# Nanobody variants against a peptidase M15 family cysteine peptidase

Target, a cysteine peptidase of the peptidase M15 family: MTLGENQEAFMRDVEKLLIYLHINGYYVRGGELERTQAQQEIYYNTGKSKTMQSNHLKRCAIDLHIFKNGVWLQSKQDLQEIGNYWESLNSLNRWGGNFTSFLDTPHFERNC

Starting nanobody (VHH), numbered sequentially along the chain: QVQLQESGGGLVQPGGSLRLSCAASGFTGDVFLSSWVRQAPGEGREWVSFIIERDGRTYYADSVKGRFTIARDNVKNTLYLLMDSLKSDDTAVYYCAKYVDDGNPPITQYWGQGTQVTVSS

Structure prediction before any mutation:
């Protein structure tokens, strides 16, 4: 599967996630989609990222800020069901709230 | 040709029960989410319940939780809504809606024509 095909499959899963969220009464704001190499170096050197090979560099990750009842949901507990849904869509899908070395609850990716 | 056909609506007294059916045919894509949505007179559409097709998880609006049950029969390709303890507030046209990934963006939505439910003494 080409990088372009992975990017297209990722965005199709993002559409499914957004439908799920909107039906369940969540409101969503987009965060970072593409990250530049220069920004990734800053994140790595400041501890905001544990890798130089982020899926944001490949446009296969997106940050989503999720709200319900006017409250910005940021905890693993509040977002776990959403993360489980995301990971159920494809075996390559990973939610940052399930990362073992760095908690990143806004992060949704296809690990390609 | 995709078709969704709702049935099972009618007139019922408060506290009564109904079972709505949504017969589906002609789908060529992956139905990933199926739902019941209702619209009362003069109101916008309100989601009632949905099921995630991949794993069968079900979800309900707070207004119907504990009284309504969404179910599916994949052999008959039919979605159900079992409605118990009906109240006058449940009076609406009930629509079946399905969300399909056919490999092309955007995700396609299919809607039936609706079935009327009237809860009145």
């Amino acid at each position: 599967m080409t990088l372009g095909e992975n990017q297209e499959a990722f965005m199709r899963d993002v559409e499914k996630l957004l439908i799920y969220l909107h039906i369940n009464g969540y409101y969503v704001r987009g965060g970072e989609l593409e990250r530049t190499q220069a920004q990734q170096e800053i994140y790595y050197n400041t501890g905001k990222s544990k890798t130089m090979q982020s899926n944001h560099l490949k446009r296969c990750a997106i940050d989503l800020h999720i709200f319900k009842n006017g409250v910005w949901l940021q905890s693993k507990q509040d977002l776990q069901e959403i993360g489980n849904y995301w990971e159920s869509l494809n075996s390559l899908n990973r939610w940052g709230g399930n990362f073992t070395s760095f908690l990143d609850t806004p992060h949704f990716e296809r690990n390609c | 040709q995709v078709q969704l056909q709702e049935s099972g609506g009618g007139l019922v007294q408060p506290g009564g029960s109904l079972r709505l059916s949504c017969a589906a045919s002609g789908f060529t894509g992956d139905v990933f989410l199926s739902s019941w949505v209702r619209q009362a007179p003069g109101e916008g559409r309100e989601w009632v319940s949905f099921i995630i097709e991949r794993d069968g998880r079900t979800y309900y609006a707070d207004s119907v939780k504990g009284r309504f049950t969404i179910a599916r029969d994949n052999v008959k390709n039919t979605l159900y809504l079992l409605m118990d303890s009906l109240k006058s507030d449940d009076t609406a046209v009930y629509y079946c809606a399905k969300y399909v990934d056919d490999g092309n963006p955007p995700i396609t939505q299919y809607w039936g024509q609706g079935t009327q439910v009237t809860v009145s003494s």

All structures and binding effects described here are computed estimates, and only experiments could confirm them.

## CDR3 and CDR1 around target K16

The short version for I107Y in the binder's CDR3: likely worse predicted binding than the starting design. I107 had rested against target E15, K16 and I19, with a hydrogen bond from its backbone to E15. With tyrosine there, the binder could not be placed reliably on the target. The site may suit a compact aliphatic side chain better than a long, polar-tipped ring.

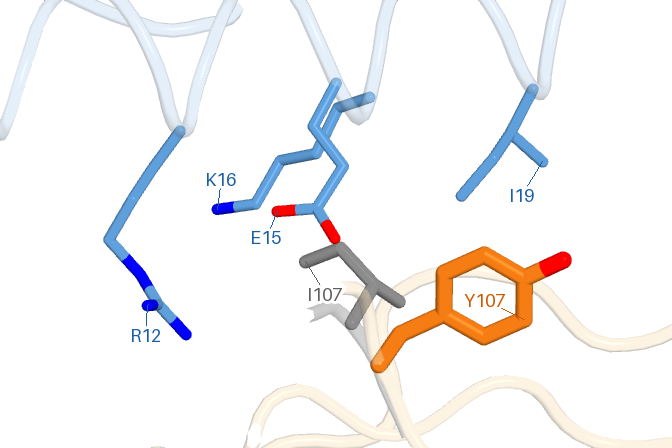
I107Y near target R12, E15, K16 and I19, with the old side chain in gray, the new one in orange and target residues in blue. Each close-up shows one of several predicted models, with close polar atoms joined by dashes; the text counts only contacts that most of the models share.

In the presence of F32D, predicted binding to the target appeared diminished. The ring of F32, in CDR1, had lain against target K16, and the variant had no dependable binding arrangement. Aspartate might seem a natural partner for lysine, but much of a lysine side chain is hydrocarbon, which the ring probably covered better.

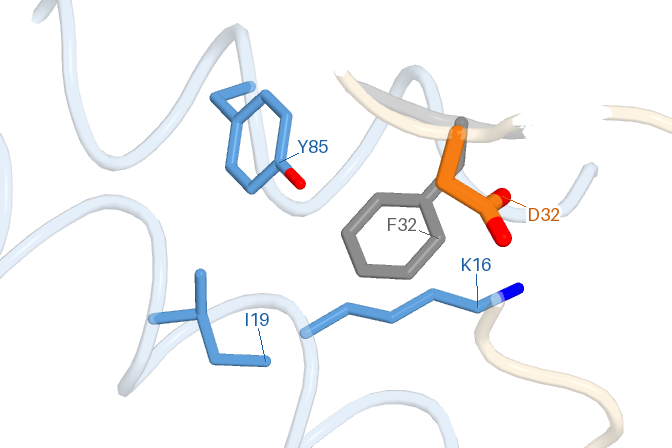
F32D, overlaid on the earlier design's pose, with target K16, I19 and Y85.

Once I107K was introduced, the nanobody became a weaker binder in the prediction. Its position on the target was again uncertain. Lysine would bring a positive charge close to target K16 and, like tyrosine, give up the branched hydrophobic shape that had met target I19. The starting sequence remained the best design so far.

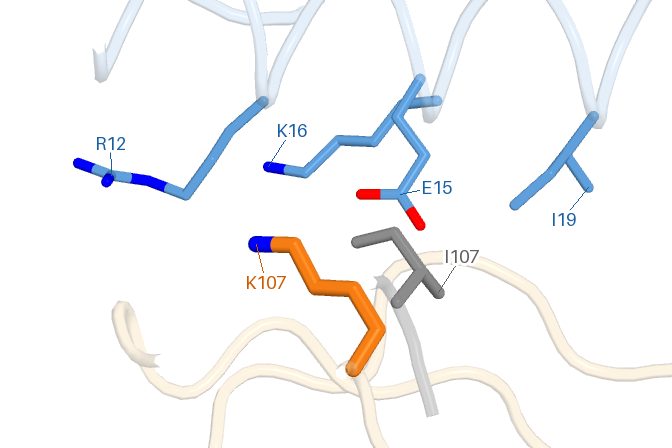
I107K with target R12, E15, K16 and I19.

## CDR2 beside target Y85 and S88

The D55N variant probably bound the target better, as modelled. D55, in CDR2, had made no lasting contact, and asparagine only grazed target S88. The mutation removed a negative charge while keeping nearly the same shape, but so faint a contact did not explain the gain. D55N was carried forward.

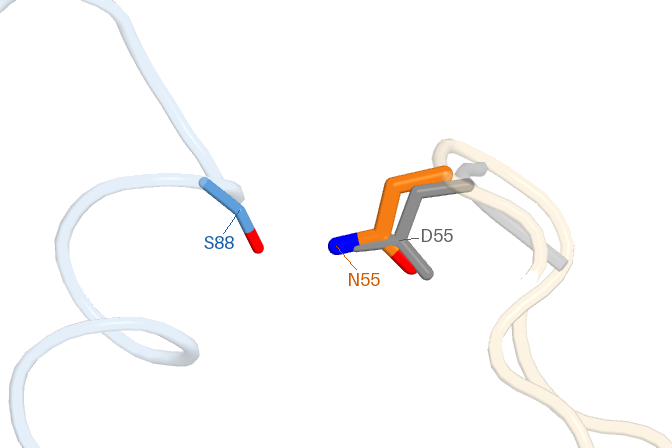
D55N beside target S88.

The short version for I52L, added to D55N: better binding was predicted. In the best design so far, I52 had leaned on target Y85, without the contact to Y20 seen in the starting design. Leucine reached both rings, and binder I107 also gained contact with target R12. Moving the branch point one carbon outward plausibly improved the fit against the two tyrosines. I52L was kept.

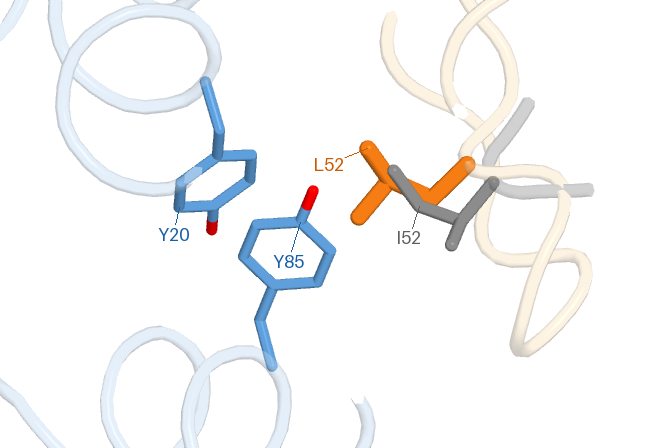
I52L with target Y20 and Y85.

## CDR3 near target R12, together with CDR2

With R57K+G103Y present, modelled binding appeared greatly diminished. R57, in CDR2, had formed a salt bridge with target E81, while G103, in CDR3, had just brushed target R12. No trustworthy complex emerged for the variant. Lysine has a shorter reach than arginine, and replacing glycine can crowd or stiffen a loop, so either mutation could have been responsible. Neither was kept.

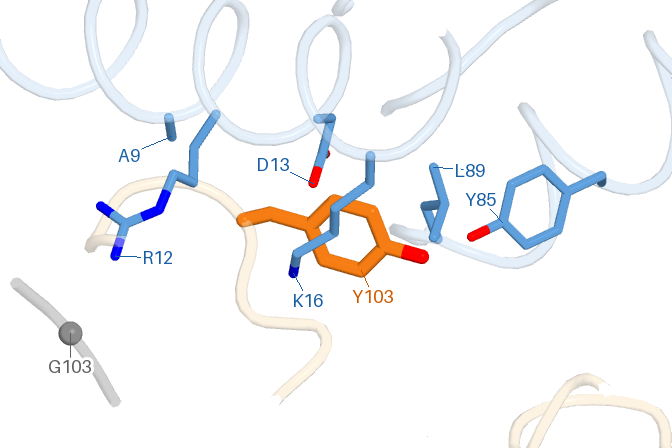
G103Y, overlaid on the earlier design's pose, with target residues including R12, D13 and K16.

Once L52V+D101Y was introduced, the nanobody was predicted to become a much weaker binder. L52 had contacted target Y20 and Y85, and D101, in CDR3, had formed salt bridges with target R12 and K16. The variant's binding geometry was unresolved. Valine shortened a hydrophobic side chain and tyrosine removed a complementary charge, but their effects could not be separated.

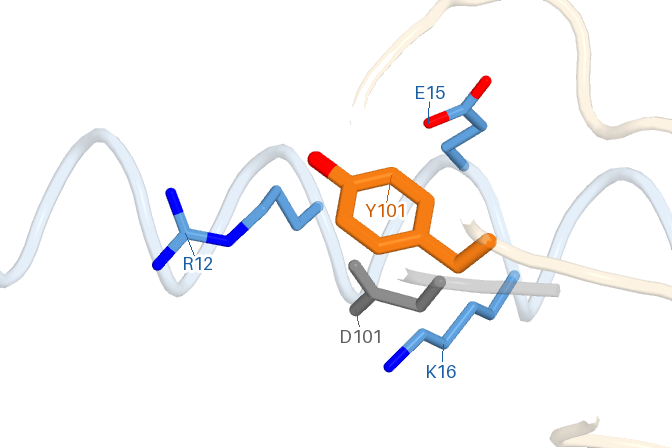
D101Y with target R12, E15 and K16.

The D101W variant probably bound far worse, by the computed estimate. It too could not be positioned with any certainty, this time with L52 intact. Replacing the aspartate with a large aromatic residue was therefore enough for a large loss, presumably through added bulk, the missing charge opposite target R12 and K16, or both.

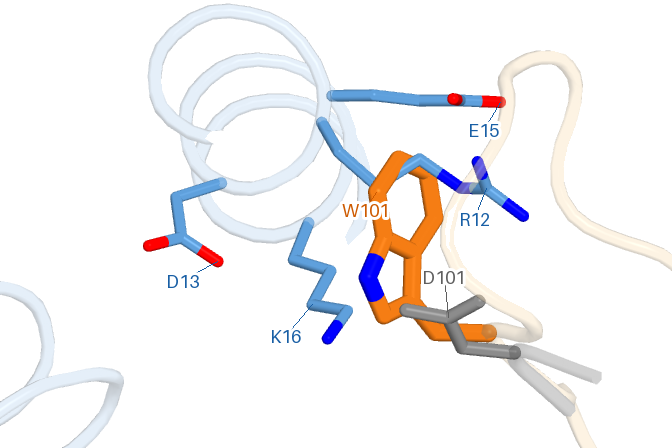
D101W, overlaid on the earlier design's pose, with target R12, D13, E15 and K16.

The short version for P105A: likely better binding in the prediction. P105, in CDR3, had only skimmed target R12, whereas A105 hydrogen-bonded to it through the binder's backbone. Binder F32 also picked up a contact with target I19. Removing the proline ring may have let the loop turn its backbone toward the arginine. The best design so far now carried I52L+D55N+P105A.

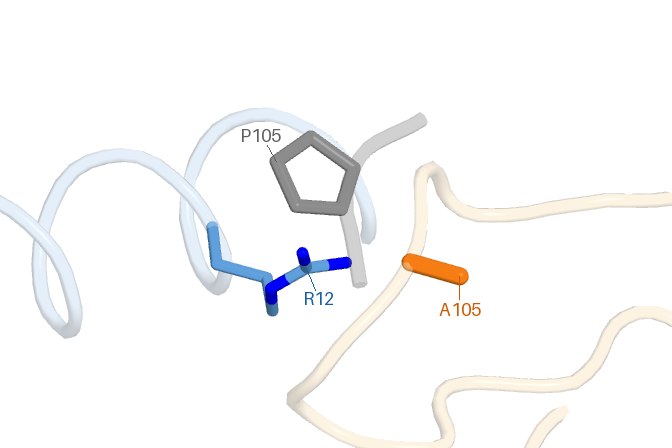
P105A beside target R12.

## The CDR2 face against the target helices

In the presence of Y59W, computed binding appeared sharply diminished. Y59 had hydrogen-bonded to target Y20 and E81 while lying against both of them and N24. Tryptophan engaged only N24, to which it made a hydrogen bond. Elsewhere, binder F32 lost target I19 and binder Y99 lost target I23. The larger ring, lacking the hydroxyl, seemed to disturb the interface beyond its own site.

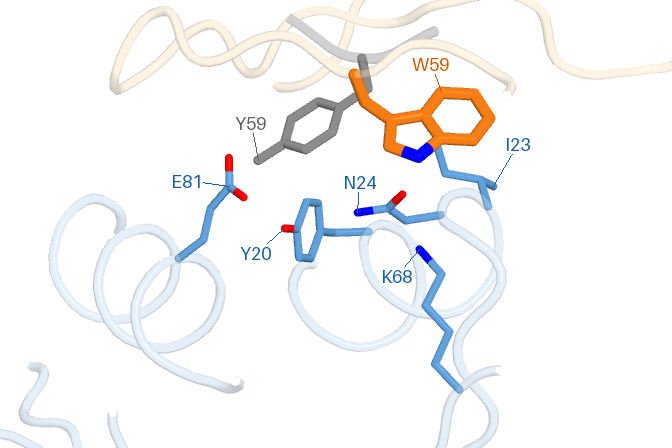
Y59W with target Y20, I23, N24, K68 and E81.

Once R54G was introduced, the expected result was a weaker binder. In the best design so far, R54 had made only glancing contact with target S88 and L89, and glycine held no steady contact at all. That small difference hardly accounted for the loss, although glycine may also have made CDR2 too flexible.

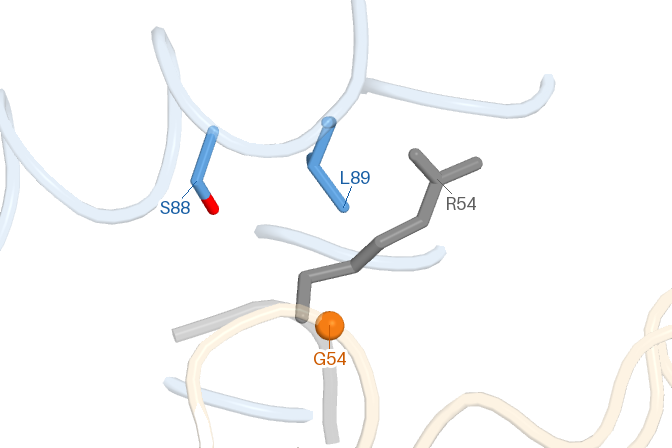
R54G with target S88 and L89.

The Y59S variant probably bound the target worse, as predicted from its model. Serine made a hydrogen bond to target N24 but gave up the tyrosine's ring contacts and its bonds to target Y20 and E81. A hydroxyl alone seemed insufficient without the ring to carry it to those partners.

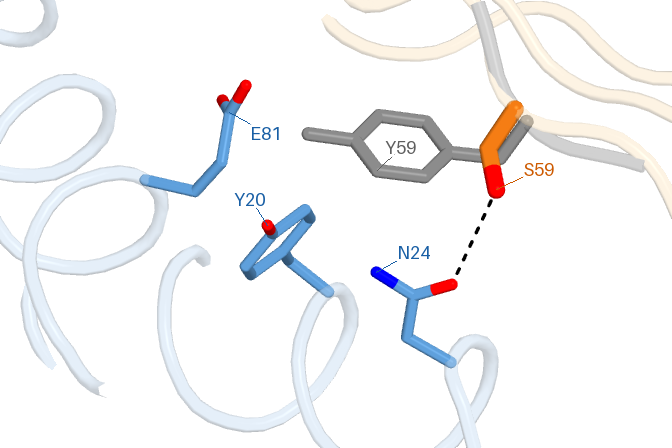
Y59S with target Y20, N24 and E81.

The short version for L52F+N55T: far worse binding was expected. L52 had fitted against target Y20 and Y85, with N55 lightly touching target Y85 and S88, and the variant had no credible placement. Phenylalanine might have crowded the tyrosines, or branched threonine might have altered the loop, but neither mutation was tested alone.

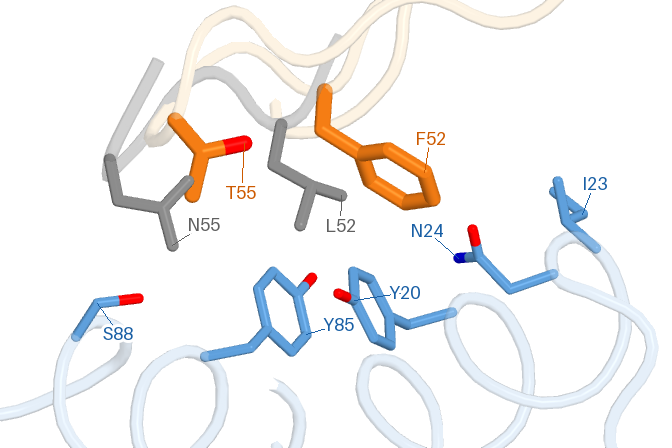
L52F+N55T with target Y20, I23, N24, Y85 and S88.

With Y59N present, predicted binding appeared strongly diminished. Asparagine, like tryptophan and serine, bonded to target N24 and lost Y20 and E81. Binder R54 gained a hydrogen bond to the backbone of target S88, but binder F32 and Y99 let go of target I19 and I23, respectively. Y59W had shared those two losses, which may explain why both fell further than Y59S.

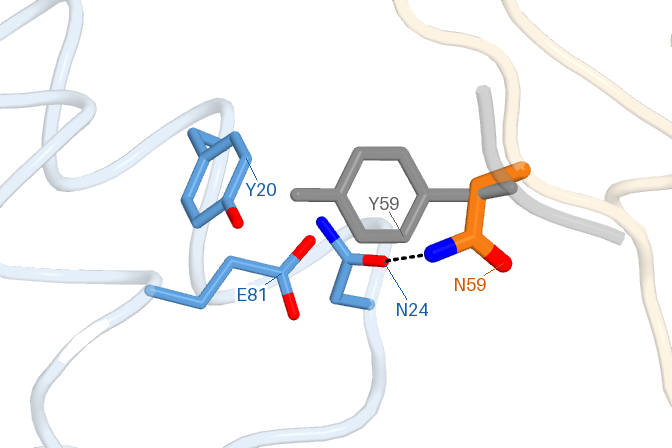
Y59N with target Y20, N24 and E81.

Once F50E was introduced, the modelled nanobody became a far weaker binder. F50 had covered target Y20, I23 and N24, and with glutamate no reliable complex was obtained. Burying a charge against this largely nonpolar patch would probably be costly, as would losing the ring. The best design so far remained I52L+D55N+P105A.

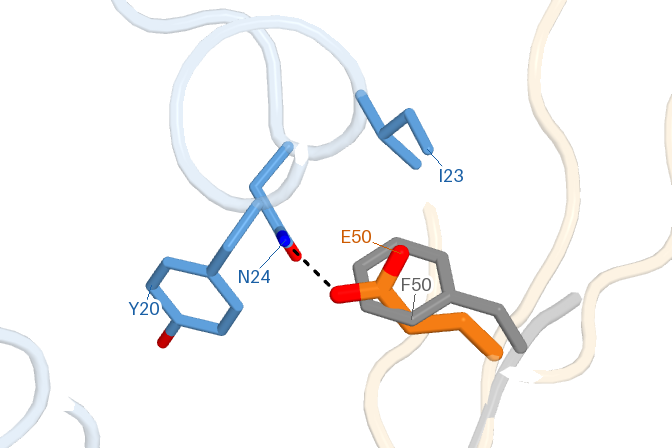
F50E with target Y20, I23 and N24.

## Polar contacts around target K16 and E81

The D30E+R57N variant probably bound the target better, according to the prediction. In CDR1, D30's salt bridge with target K16 gave way to a marginal contact from E30. In CDR2, R57's salt bridge with target E81 became a hydrogen bond from N57, and binder R54 gained a hydrogen bond to the backbone of target S88. A better-seated CDR2 may have outweighed the lost salt bridges, though neither mutation could be credited alone. Both were carried forward.

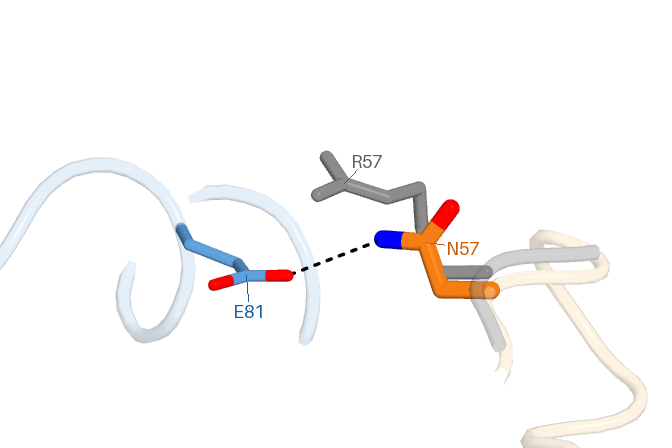
R57N beside target E81.

The short version for D101Q: likely worse computed binding. Glutamine still lay against target R12 and K16 and hydrogen-bonded to K16, but the aspartate's salt bridges to both were gone. Since the contacts otherwise persisted, the negative charge itself seemed to matter. The milder loss than with D101W suggested that bulk carried a further cost.

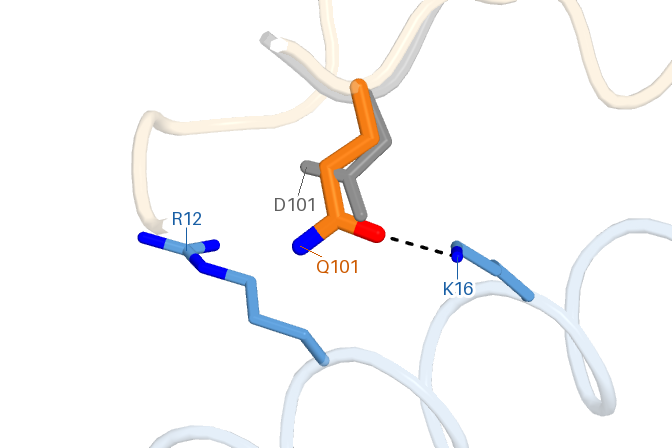
D101Q with target R12 and K16.

In the presence of R54P+N57K, modelled binding appeared much diminished. Proline stayed against target S88 and L89 but lost the hydrogen bonds R54 had made to their backbone. K57 replaced the asparagine's hydrogen bond to target E81 with a salt bridge. The lost bonds, a loop constrained by proline or a poorly fitting lysine could each have contributed. Neither mutation was kept.

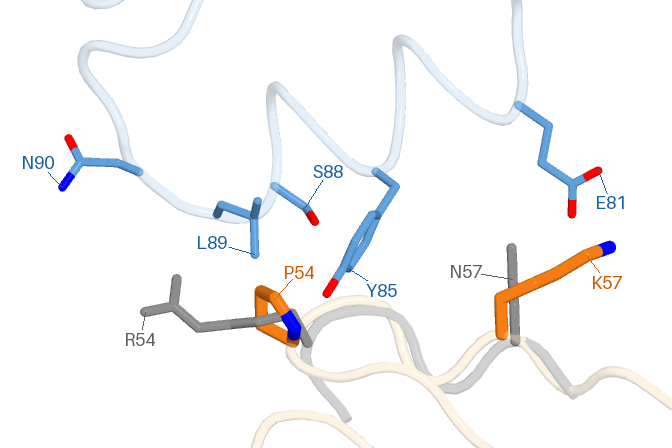
R54P+N57K with target E81, Y85, S88, L89 and N90.

## The whole interface

The best design overall carried D30E+I52L+D55N+R57N+P105A. It was predicted to bind far better than the starting design, and its interface was modelled with confidence.

Final sequence: QVQLQESGGGLVQPGGSLRLSCAASGFTGEVFLSSWVRQAPGEGREWVSFILERNGNTYYADSVKGRFTIARDNVKNTLYLLMDSLKSDDTAVYYCAKYVDDGNAPITQYWGQGTQVTVSS

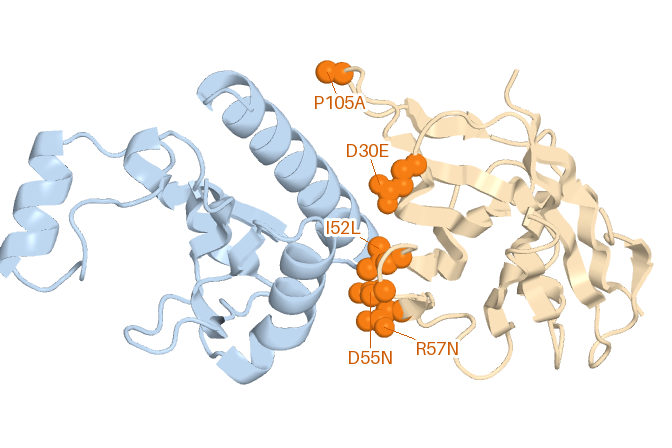
The whole final complex, with the target in pale blue, the binder in pale orange and the side chains that differ from the start as orange spheres.

The predictions favored hydrophobic cover over target I19, Y20, I23 and Y85. On the binder, that meant phenylalanine at 32 and 50, leucine at 52 and isoleucine at 107, supported by L33, W47 and Y99, which were never varied. Position 59 did best with tyrosine, whose ring met target Y20 and N24 while it hydrogen-bonded to E81.

Around that core, they favored aspartate at binder position 101, opposite target R12 and K16, and arginine at 54, within reach of the backbone of target S88 and L89. Alanine was preferred to proline at 105, and neutral asparagine to aspartate at 55. Binder E30 and N57 were supported only as a pair.

The changes to avoid, on these predictions, were charges at binder positions 32, 50 and 107, large rings at 101 or 107, loss of the charge at 101, glycine at 54 and replacement of Y59. A salt bridge did not by itself mark a better design, and the favored variants were those that preserved the hydrophobic core and D101 while refining the fit around them.